Client: How does a binder grip a site made of exposed backbone and small hydrophobic patches, bordered by charged side chains? That is the problem on 8-oxo-dGTP diphosphatase from Heliobacterium mobile, and I have a 64-residue minibinder to start from.

The target sequence is: MKQVTAAILTQGDHIFIARRKAGSNLAGKWEFPGGKTEPGETPEQCLVREMQEEFGITVAVGGFFEESIYHYENGTIQLLAYWTKWIDGEMTPTVHDDVQWVPIEELKDYEFAPADIPFVEKLRGGSSAI

The starting binder is: QSALFMELYRRYREGPEALLQAVVEQGLYTADELARMSPGERARVLEYYRVVLEKAHARRLAAQ

Consultant: It has to cover the nonpolar surface while leaving polar groups with partners or access to water. All structures and binding outcomes here are computed, not measured. Each variant is compared with the incumbent, the best design so far.

Client: Is the binder mutation F5N an improvement or a regression?

Consultant: A large predicted regression. F5, in the binder's first helix, rests against target I87, and with asparagine no reliable bound arrangement emerges. A small polar amide is probably a poor cover for that hydrocarbon side chain.

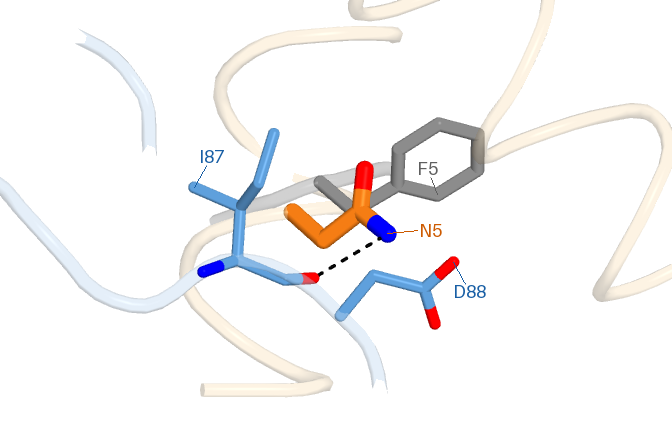
F5N beside target I87 and D88, with the old side chain gray, the new one orange and target residues blue. Throughout, dashed lines are the polar contacts of just the one model drawn; the text goes by what most predictions agree on, which may be fewer bonds.

Client: How does binding shift, if at all, with L28H?

Consultant: It shifts sharply downward in the prediction. Binder L28 sits in a loop, touching target A60, G62, T84 and K85 while its backbone hydrogen-bonds to that of G63. Histidine leaves the docking uncertain, perhaps because a flat, polar ring fits this spot poorly.

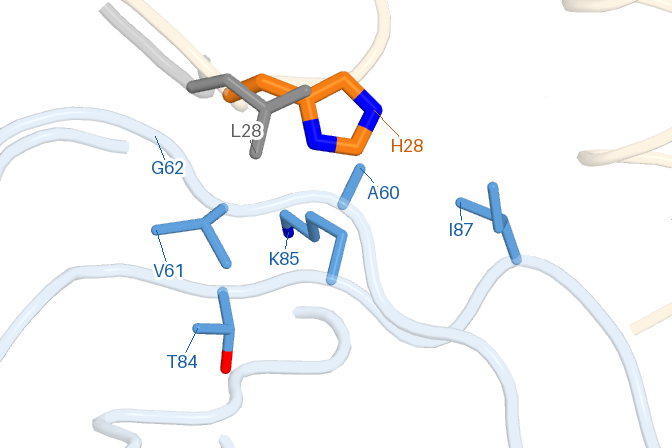
L28H with target A60, G62, T84 and K85.

Client: Should I expect Q26W to boost binding?

Consultant: No, expect no real change. At this position in the binder's second helix, glutamine and tryptophan both merely graze target K85. Binder R60 gains a hydrogen bond to the backbone of target I87, without evident benefit.

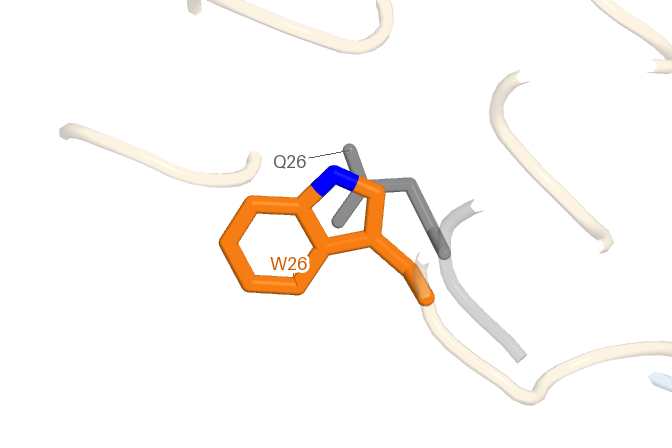
Q26W, with no target residue close enough to draw.

Client: Does the L28F variant lose affinity?

Consultant: Yes, much of its predicted affinity is lost, and the complex can no longer be placed with confidence. Phenylalanine is hydrophobic like leucine, so the fit against target A60 and G62 seems to depend on shape too.

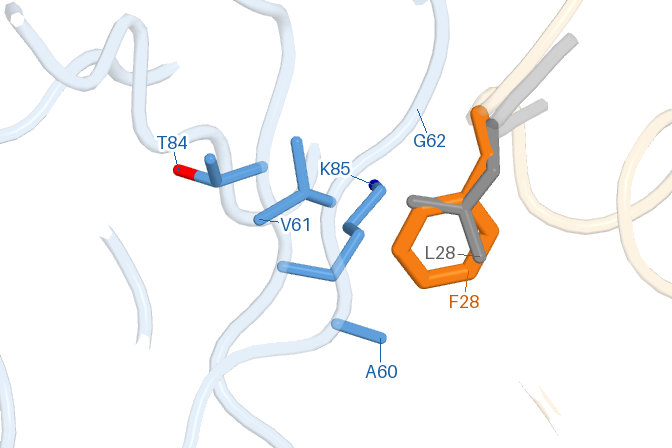
L28F with target A60, G62, T84 and K85.

Client: Suppose someone swaps in L28A. Is that an upgrade?

Consultant: No, a large predicted downgrade, again without a dependable binding mode. A lone methyl presumably cannot fill the space that leucine occupies between target A60 and K85.

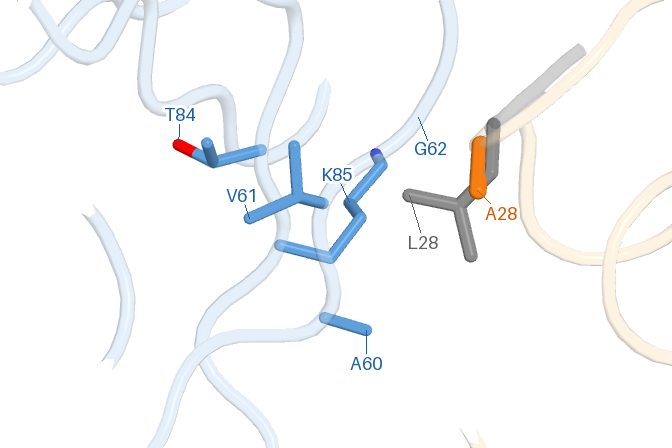
L28A with target A60, G62, T84 and K85.

Client: Is F5D an improvement or a regression?

Consultant: A severe regression in the prediction, with no convincing placement on the target. Aspartate puts a charge where the ring meets target I87. Together with asparagine, this suggests the position needs a nonpolar group.

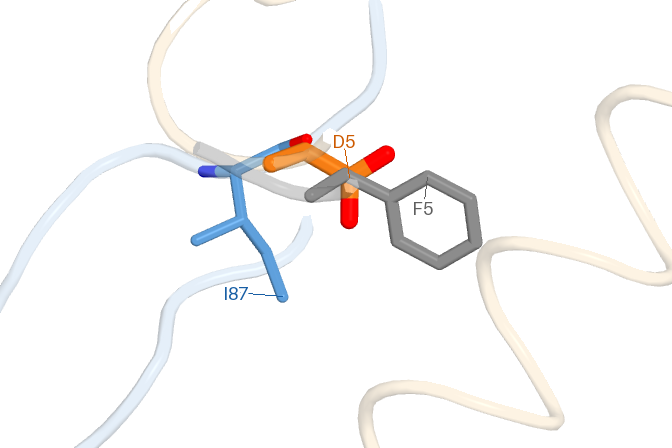
F5D beside target I87.

Client: Which way does binding shift with Q1P?

Consultant: Upward, the prediction says, and this variant becomes the incumbent. The binder's first residue lies against target W86 and I87 both before and after, so the contacts alone don't explain the gain. Proline's rigid, nonpolar ring may suit those neighbors better than a flexible amide does.

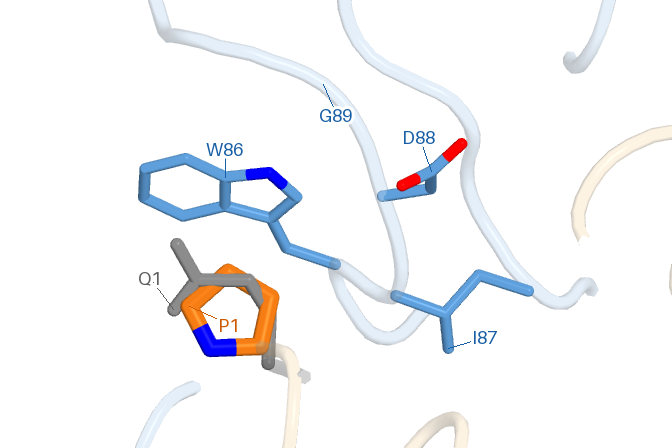
Q1P with target W86, I87, D88 and G89.

Client: With P1 in place, should I expect a boost from L28Y?

Consultant: No, expect a steep decline. Leucine's contacts around target G62 give way to an uncertain docking. With three rings and alanine all faring badly, I infer that this spot wants a medium-sized aliphatic side chain.

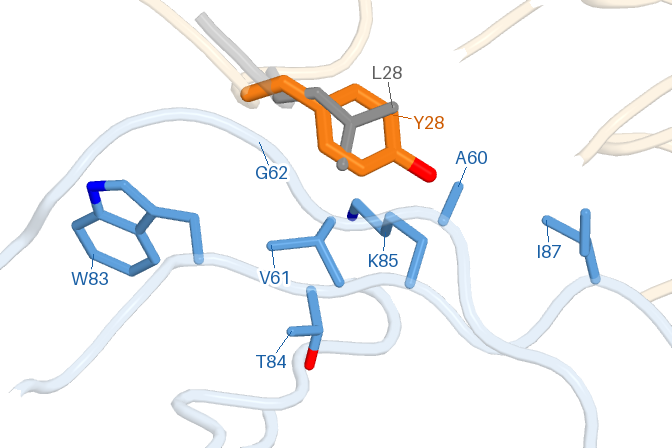
L28Y with target A60, G62, W83, T84 and K85.

Client: Does F5L cost affinity?

Consultant: No, predicted affinity is preserved, though the incumbent keeps F5. Leucine still covers target I87, even as binder Y49 loses its packing against target A60 and binder R60 its salt bridge to target D88. Position 5 apparently needs hydrophobic bulk, which need not be aromatic.

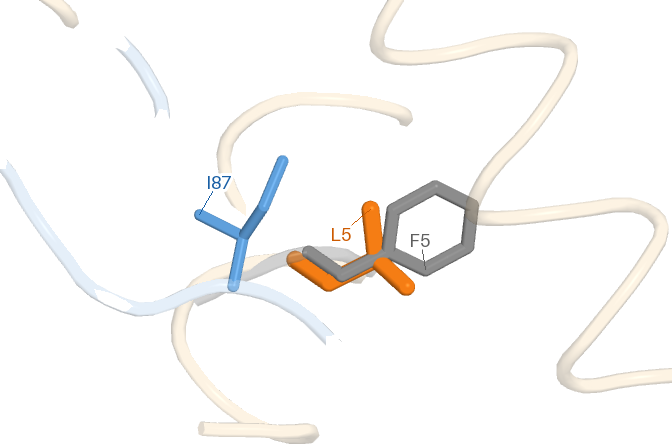
F5L beside target I87.

Client: Would L61K be an upgrade?

Consultant: No, more of a wash in the prediction. Neither leucine nor lysine at this spot in the binder's fourth helix keeps a lasting contact with the target, so the added charge has no obvious partner.

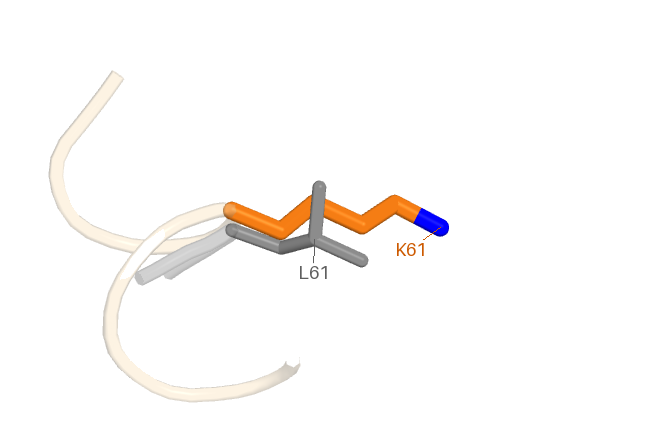
L61K, with no target residue near enough to show.

Client: Is L4F an improvement or a regression?

Consultant: A large predicted regression. Both side chains, in the binder's first helix, lean on target K85 and I87, but with phenylalanine, binder Y49 loses its contact with target A60. F5L loses that contact at no apparent cost, so it hardly explains the drop. The larger ring may disturb how the binder sits.

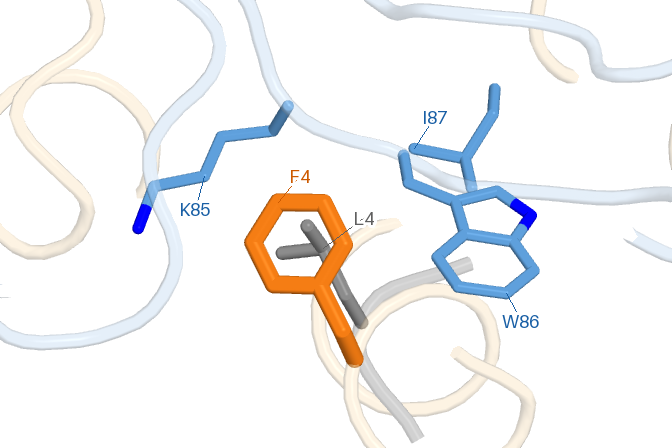
L4F with target K85, W86 and I87.

Client: How does binding shift with Y48L?

Consultant: Strongly upward in the prediction, making this the new incumbent. Binder Y48, in the fourth helix, touches target E44, V48 and V61 and hydrogen-bonds to the V61 backbone. Leucine keeps only E44 and V48. Meanwhile, binder V52 gains contact with target V48 and T58, and binder R59 gives up its hydrogen bond to T58 while settling against target D88. The smaller side chain probably lets the helix sit more snugly, outweighing the lost hydrogen bonds.

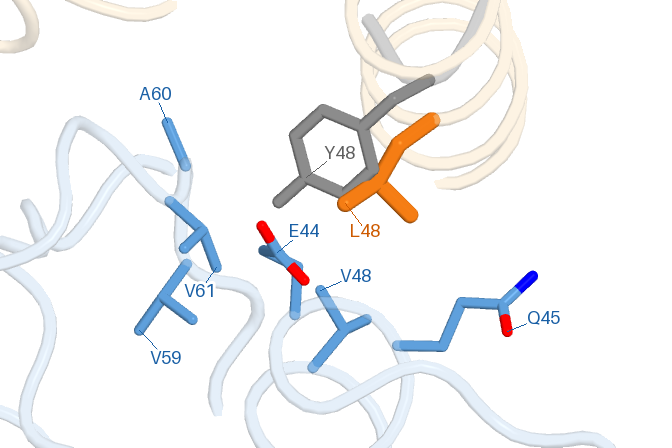
Y48L with target E44, Q45, V48 and V61.

Client: With P1 and L48 carried forward, should I expect Y29F to boost binding?

Consultant: No, expect much the same. Either ring at this binder loop position lies over target G62 and G63, where the lack of side chains exposes the backbone. The hydroxyl therefore looks dispensable. Binder L48 also reaches target Q45, but the incumbent stays.

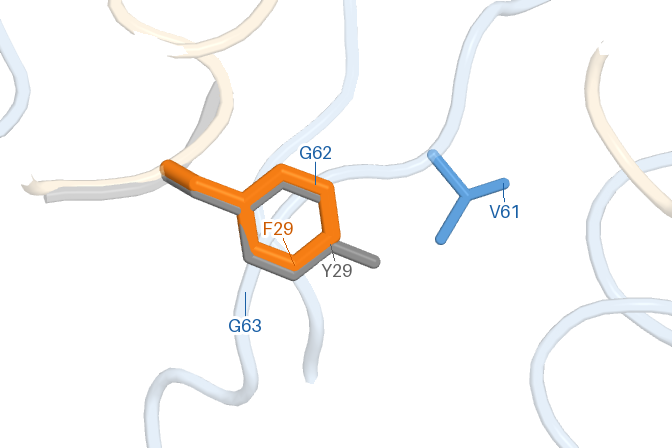
Y29F with target V61, G62 and G63.

Client: Does the E33R variant lose affinity?

Consultant: No, its predicted affinity holds. Binder E33, in the third helix, only brushes target G63 and F64, and arginine makes no persistent contact. Charge seems to matter little at this peripheral position.

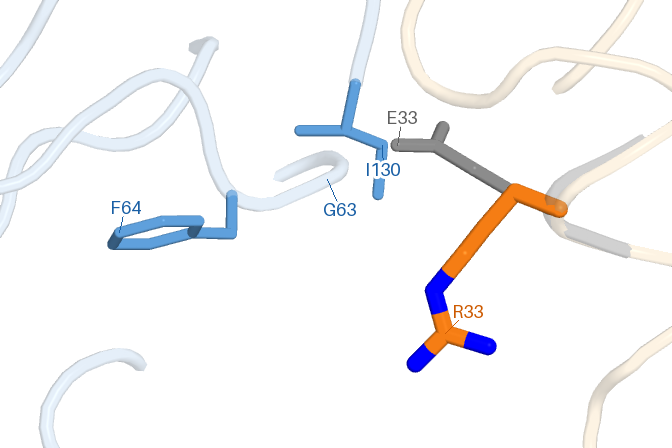
E33R with target G63, F64 and I130.

Client: Suppose someone swaps in Q26N. An upgrade?

Consultant: No, it is predicted to be a wash. The shorter amide skims target K85 just as glutamine does. Since tryptophan is neutral too, this position probably contributes little to the interface.

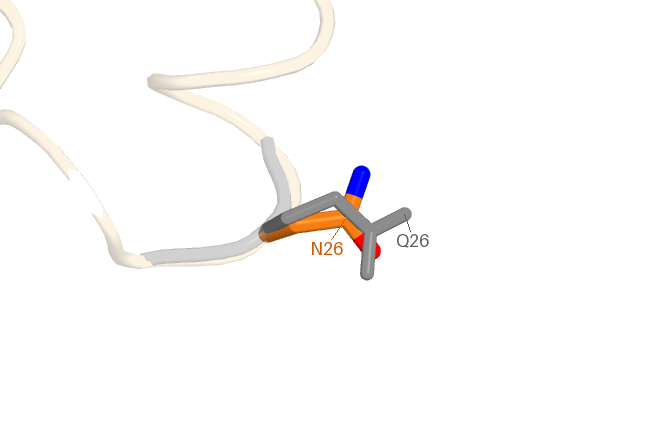
Q26N, with no target residue within drawing range.

Client: Is V23L an improvement or a regression?

Consultant: Neither; it is predicted to perform on par. This residue in the binder's second helix has no stable target contact in either form. Elsewhere, binder L48 trades target V48 for Q45, binder V52 leaves target T58, and binder R59 regains its hydrogen bond to T58, with no net benefit.

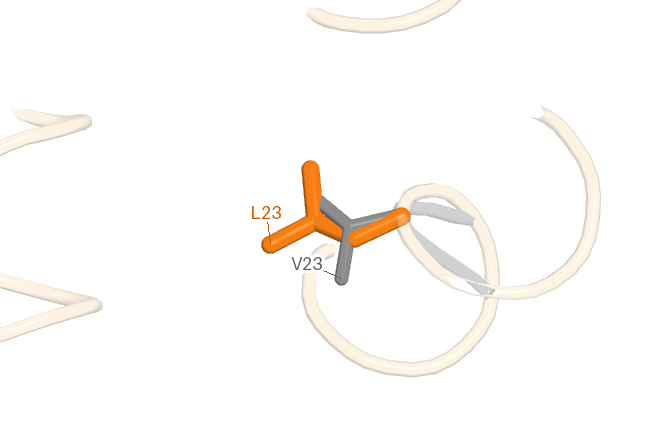
V23L, with no target residue close enough to appear.

Client: Does binding shift with A56N?

Consultant: It doesn't shift appreciably in the prediction. Binder A56, in the fourth helix, touches target D88, while asparagine contacts and hydrogen-bonds to both T58 and D88. However, binder L48 trades target V48 for Q45, binder V52 loses T58, and binder R59 loses its packing against D88. Those losses, and the cost of taking polar groups out of water, may cancel the gain.

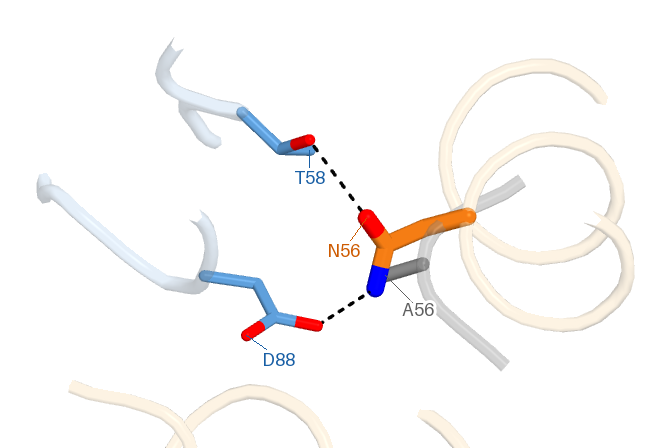
A56N with target T58 and D88.

Client: Which design comes out best overall?

Consultant: The one carrying Q1P and Y48L, which is predicted to bind far better than the start, with a confidently modelled interface.

Its sequence is: PSALFMELYRRYREGPEALLQAVVEQGLYTADELARMSPGERARVLELYRVVLEKAHARRLAAQ

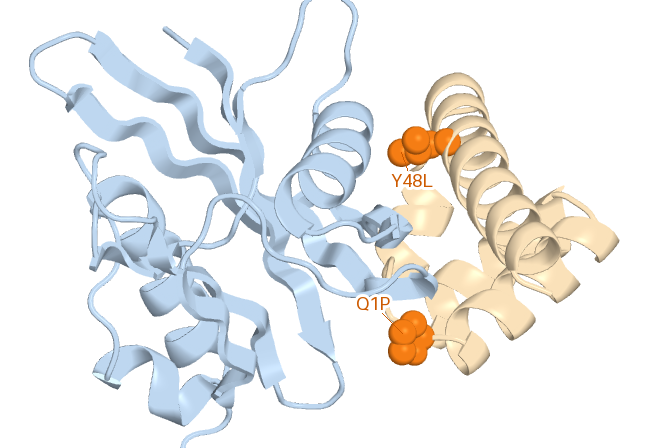
The final complex, with the target pale blue, the binder pale orange and the side chains that differ from the start as orange spheres.

Client: So what does this target want from a binder?

Consultant: The predictions favor nonpolar side chains of well-matched size. Around target K85, W86 and I87, that means proline at binder position 1, leucine at 4, and phenylalanine or leucine at 5. Along target A60 to G63, they favor leucine at binder position 28, with its backbone hydrogen bond, and tyrosine or phenylalanine at 29. Against target E44 and V48, they prefer leucine to tyrosine at binder position 48, with binder V52 alongside.

The modelled polar contacts link binder Y49 to the backbone of target V61, binder K55 to target Q52, and binder R59 and R60 to target D88, though none of those binder residues is mutated here. The predictions argue against small polar or acidic residues at binder position 5, rings or alanine at 28, and phenylalanine at 4. They show no gain from the substitutions at peripheral positions 23, 26, 33 and 61, or from extra hydrogen bonds at 56.